# Designing a minibinder for a beta-hydroxyacyl-ACP dehydratase

The target is a beta-hydroxyacyl-ACP dehydratase from Bradymonadales, an enzyme of fatty acid synthesis. Its site spans several strands with neighbouring loops and helical residues, and mixes exposed nonpolar side chains with charged ones.

Target sequence: MGEETFDLSSGGVEKVLRRLRRKPLLDAAAWPTGVAGVGSGERGAVEGLLPHRGSMLLVDELVGVDLERRLAVGRRLITEEHVGLDGHFPGDPVLPGVLLVEMMGQVGLCLYGLMLRAELPGEAAALQVRATKVLGAHFVREVRPGQRVDLVVQATRFDTMLGECVAQALVEGQVVGAMAGEVTVF

Starting minibinder, 87 residues: SPFLKADIDELGFNEVAKIFVKERAKNPLMRLFLFNMRDDEDVRKVVDLLQKQDKEKYESLSKEEKEKFKRTFKRIQKEYEKFLEEQ

All structures and outcomes here are computed, not measured by experiment. Each round is compared with the parent sequence, meaning the best design so far. Every substitution is in the binder, and residues numbered above 100 belong to the target.

## Round 1

Does Q51->L help, hurt or leave binding unchanged? It is predicted to hurt.

In the binder's third helix, Q51 rests against target L120, L127 and T160. Leucine only grazes L120 and T160, and binder R24 loses its hydrogen bonds to the target backbone. Glutamine may help hold that neighbouring arrangement in place.

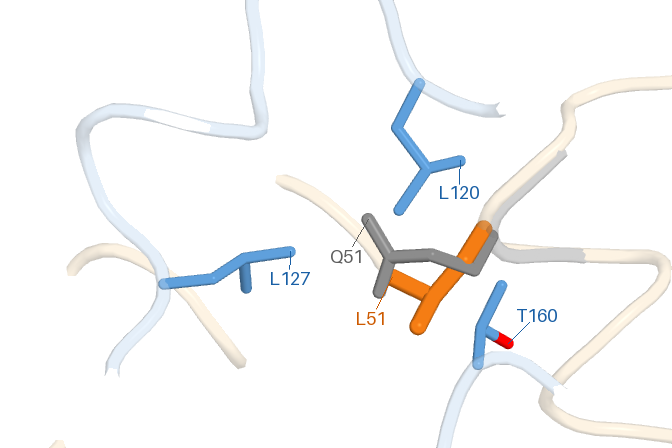
Q51->L, with the old side chain in gray, the new one in orange and target L120, L127 and T160 in blue. Throughout, dashed lines are the polar contacts of just the one model drawn; a bond that most other predictions lack is treated as absent in the text.

## Round 2

With R44->K, would the binder hold the target more firmly? No, it is expected to hold less firmly.

R44, also in the third helix, forms a salt bridge with target D159 and lies against M161 and L162. Lysine keeps the nonpolar contacts but loses the bridge, while staying near the positive R157. Charge alone seems unable to replace arginine's reach and forked tip.

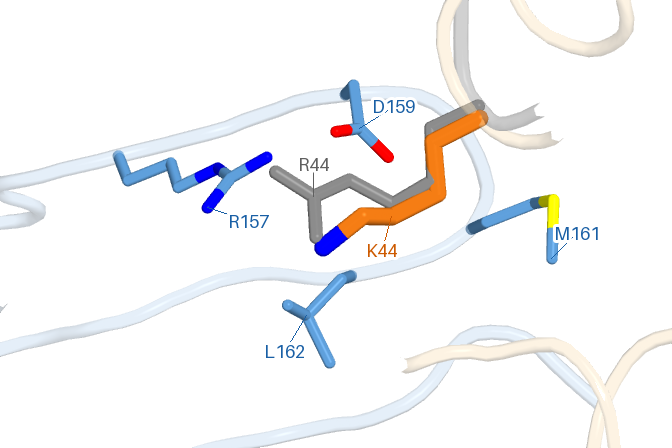
R44->K beside target R157, D159, M161 and L162.

## Round 3

What is the likely effect of R24->G with R31->V? A large loss in predicted binding.

In the parent sequence, first-helix R24 touches target L127 and hydrogen-bonds to the backbone of T160 and V185. Second-helix R31 leans on target F186. The variant cannot be placed reliably on the target, so its contacts are unknown, and neither substitution can be blamed alone.

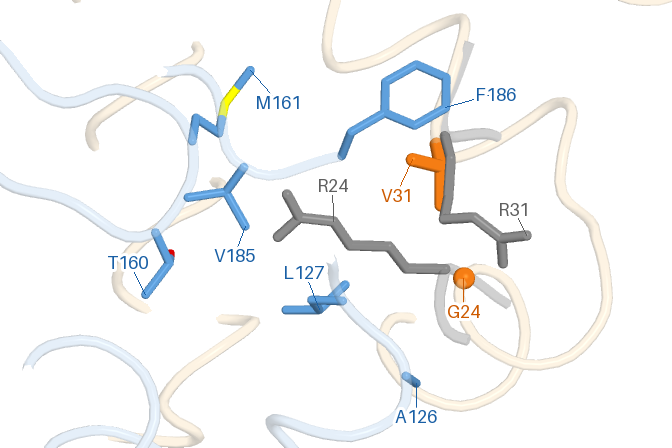
R24->G and R31->V, laid onto the parent's pose, near target L127, T160, V185 and F186.

## Round 4

Do R24->E and F35->S give the target a stronger partner? No, a much weaker one is predicted.

Glutamate cannot donate arginine's hydrogen bonds and finds no stable contact. In the second helix, F35 covers target T132, T184 and F186, whereas serine reaches only F186. Other contacts shift too, and a new salt bridge from binder D39 to target K133 apparently cannot compensate. The two substitutions' effects cannot be separated.

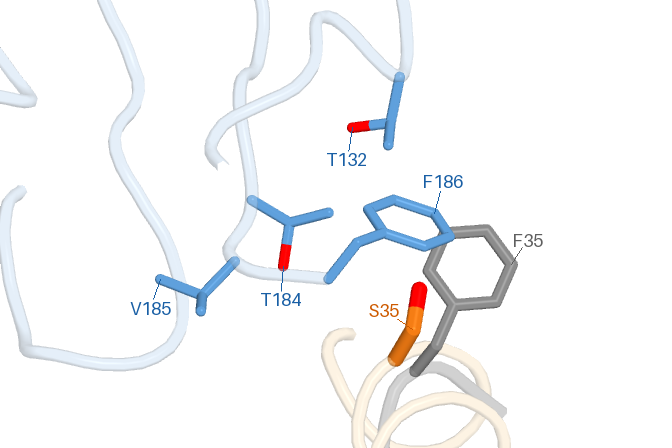
F35->S beside target T132, T184, V185 and F186.

## Round 5

How does V43->L affect the favourability of binding? In the model, it stays about the same.

Both side chains meet target M161 from the third helix. The larger nonpolar residue seems to fit without adding anything, and V43 stays.

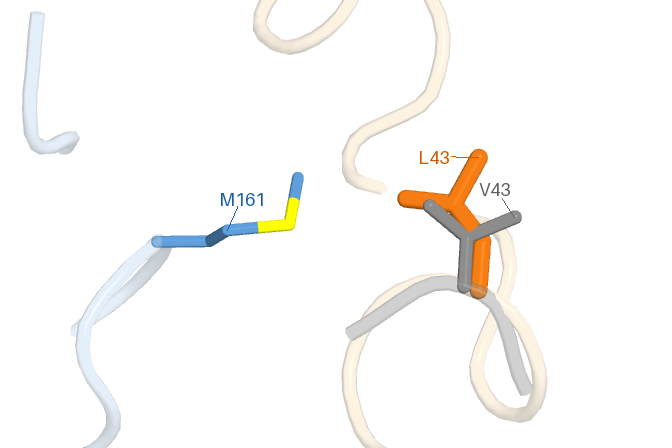
V43->L next to target M161.

## Round 6

Is V47->N a gain, a loss or a wash? A predicted loss.

V47 also meets target M161 from the third helix. Asparagine keeps that contact and adds a hydrogen bond to T160, while binder E41 loses its salt bridge with target R157. The new bond may not repay the cost of drawing a polar amide out of water to sit beside methionine.

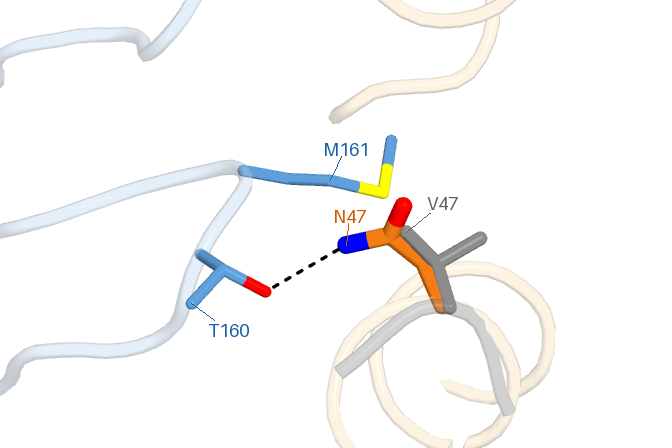
V47->N with target T160 and M161.

## Round 7

Does pairing M37->V with D39->Y help, hurt or do neither? It is predicted to help.

D39, in a binder loop, puts a negative charge near target E182. Tyrosine removes that repulsion, hydrogen-bonds to K133 and E182, and lies against L162 and E182. Binder R38 also gains a hydrogen bond to target T184. Position 37, in the second helix, only brushes M161 before and after. Tyrosine looks the likelier cause, although it is not tested alone. Both substitutions enter the parent sequence.

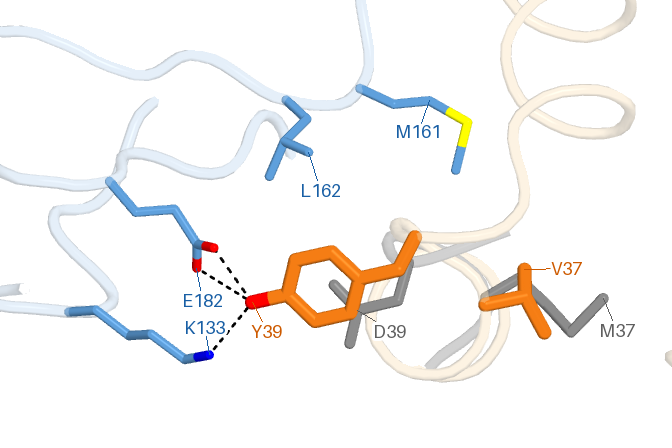
D39->Y and M37->V with target K133, M161, L162 and E182.

## Round 8

Would R24->K tighten the binder's hold? No, the modelled hold is far weaker.

Lysine preserves the charge and the contact with target L127, but loses the backbone hydrogen bonds to T160 and V185. Binder R38, V43 and Q51 lose contacts too. Arginine's broad guanidinium group can probably span backbone carbonyls in a way that lysine's single amine cannot.

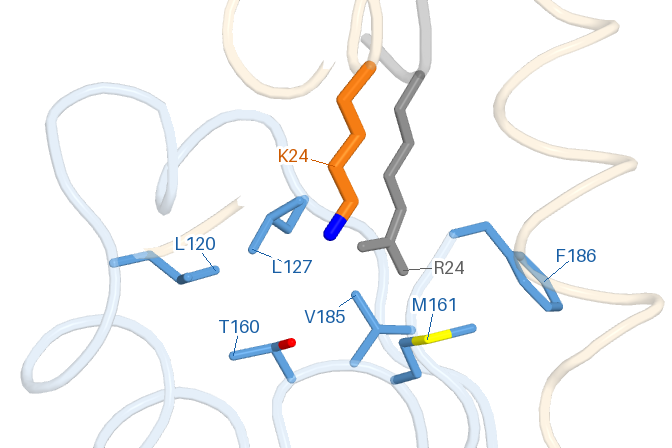
R24->K among target L120, L127, T160, M161, V185 and F186.

## Round 9

What is Y39->K likely to do? It lowers predicted binding.

Lysine forms a salt bridge with target E182 and still touches L162, but gives up tyrosine's hydrogen bonds and its packing against E182. Binder V21 and Q51 gain contacts with target A124, seemingly too little to compensate. A neutral hydroxyl may suit the oppositely charged K133 and E182 better than a charge that attracts only one.

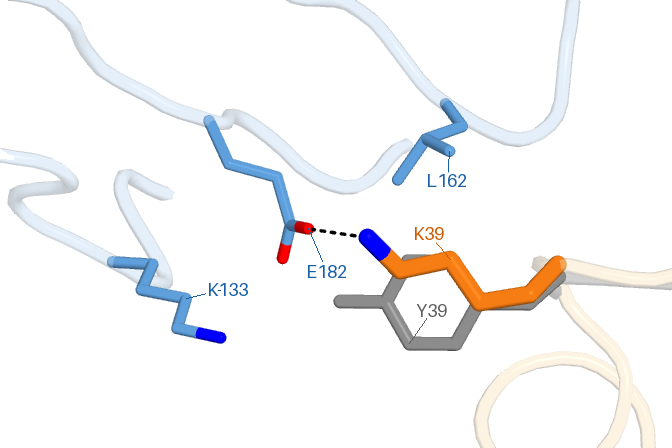
Y39->K beside target K133, L162 and E182.

## Round 10

Does R44->F make a stronger partner than the parent sequence? No, it is computed to be far weaker.

Phenylalanine touches target D159 and M161, but loses the salt bridge and the L162 contact. As with lysine, the missing bridge offers an explanation, and a nonpolar ring against the charged D159 may add to the cost.

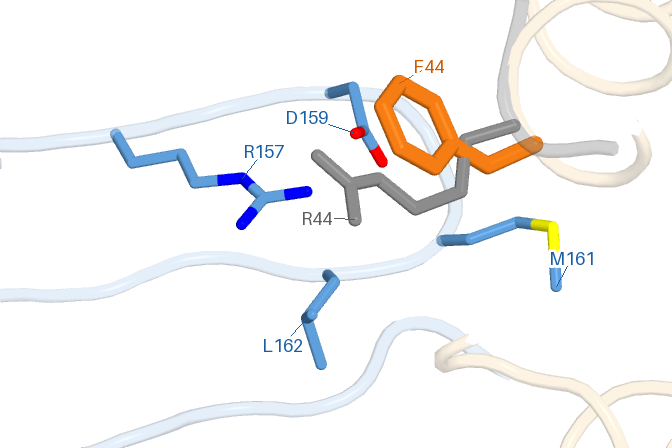
R44->F near target R157, D159, M161 and L162.

## Round 11

Does binding become more or less favourable with V37->L? It is essentially unaffected in the prediction.

Like valine, leucine hardly reaches target M161. Binder R38 loses its hydrogen bond to target T184 at little apparent cost. The parent sequence keeps V37.

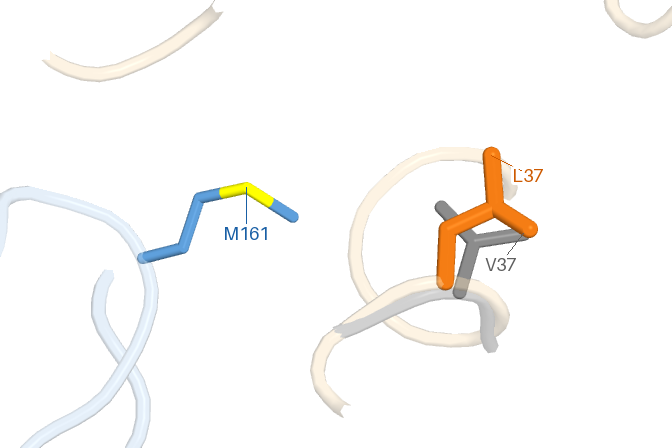
V37->L next to target M161.

## Round 12

R31->Y together with R44->S: gain, loss or wash? A large predicted loss.

These replace the arginines that meet target F186 and D159, respectively, and no dependable bound arrangement emerges. Losing R44's salt bridge would fit rounds 2 and 10, but the tyrosine's share is unknown.

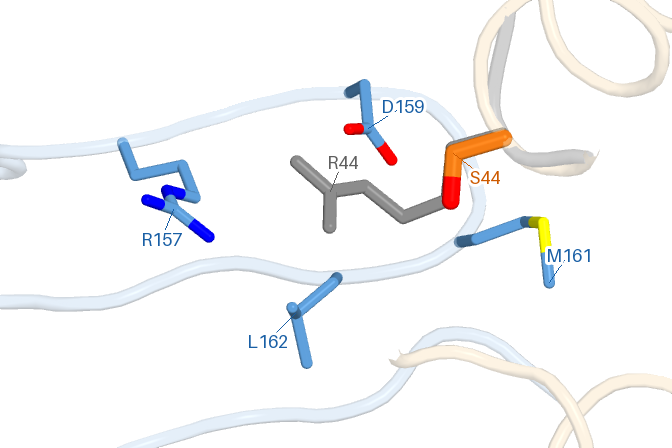
R44->S, laid onto the parent's pose, with target R157, D159, M161 and L162.

## Round 13

Is R31->K helpful, harmful or neutral? It is predicted to help.

Lysine rests on target F186, as arginine does. Elsewhere, binder V21 now touches target A124, and binder Q51 hydrogen-bonds to that residue's backbone. Those contacts also appear in round 9, so they do not clearly explain the gain. K31 joins the parent sequence.

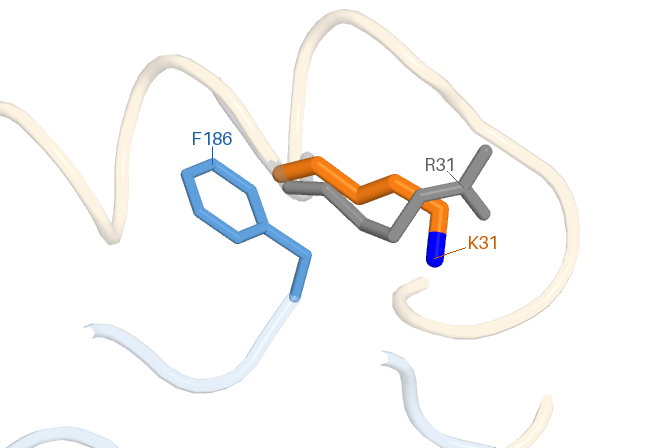
R31->K beside target F186.

## Round 14

Would the binder grip more firmly with R24->V? No, its predicted grip is much looser.

The short, nonpolar valine only skims target L127 and offers no hydrogen bonds to T160 or V185. Binder Q51 also loses its contacts with target L120, A124 and L127. Together with round 1, this suggests that R24 and Q51 support each other.

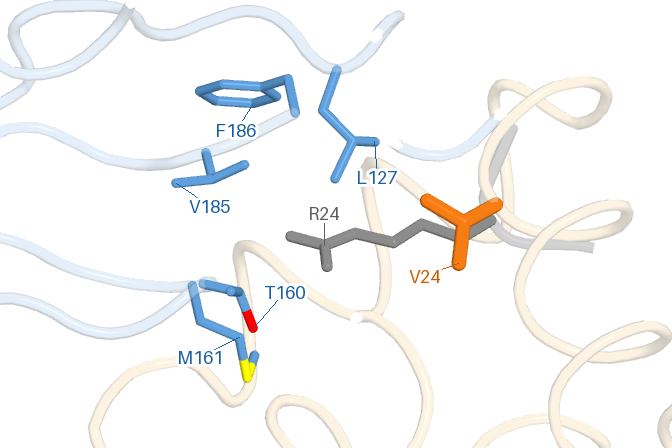
R24->V among target L127, T160, M161, V185 and F186.

## Round 15

What effect should we expect from V37->Y? No real change in predicted binding.

Even this large ring makes only glancing contact with target M161. The binder's contacts with target A124 and its hydrogen bond to T184 disappear, which suggests they are dispensable. V37 stays.

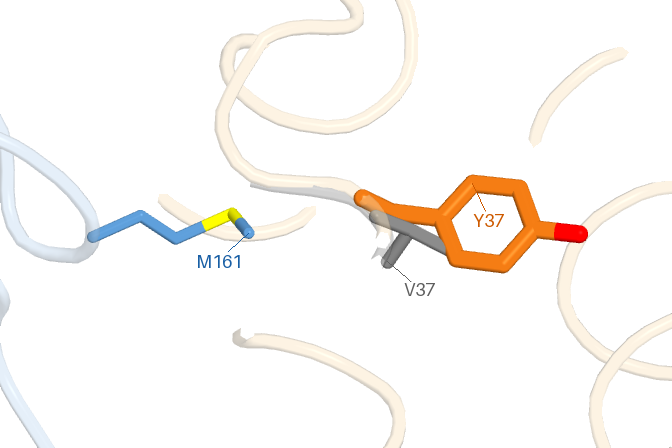
V37->Y next to target M161.

## The final design and what the target wants

The best design comes from round 13 and carries M37->V, D39->Y and R31->K. It is predicted to bind far better than the start, with a confidently modelled interface.

Final sequence: SPFLKADIDELGFNEVAKIFVKERAKNPLMKLFLFNVRYDEDVRKVVDLLQKQDKEKYESLSKEEKEKFKRTFKRIQKEYEKFLEEQ

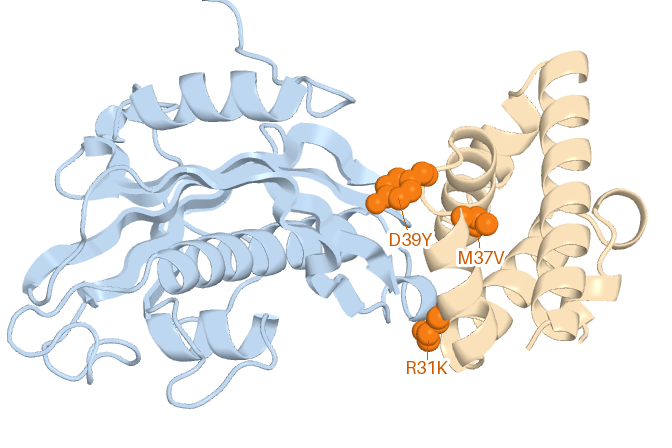
The final complex, with the target in pale blue, the binder in pale orange and the side chains changed from the start as orange spheres.

The predictions favor arginine at binder position 24, to hydrogen-bond to the backbone of target T160 and V185, and at 44, to pair with target D159. They prefer glutamine to leucine at 51, lysine to arginine at 31, and tyrosine at 39, beside target K133 and E182.

Near target M161, valine fares better than asparagine at binder position 47, valine or leucine serves at 43, and position 37 tolerates several sizes. Binder F35 supplies aromatic packing against the target's strands, though it is never changed alone.

The predictions argue against replacing R24 or R44, even with lysine, and against a charge at 39. They also caution against trading a good existing fit for a new hydrogen bond or salt bridge.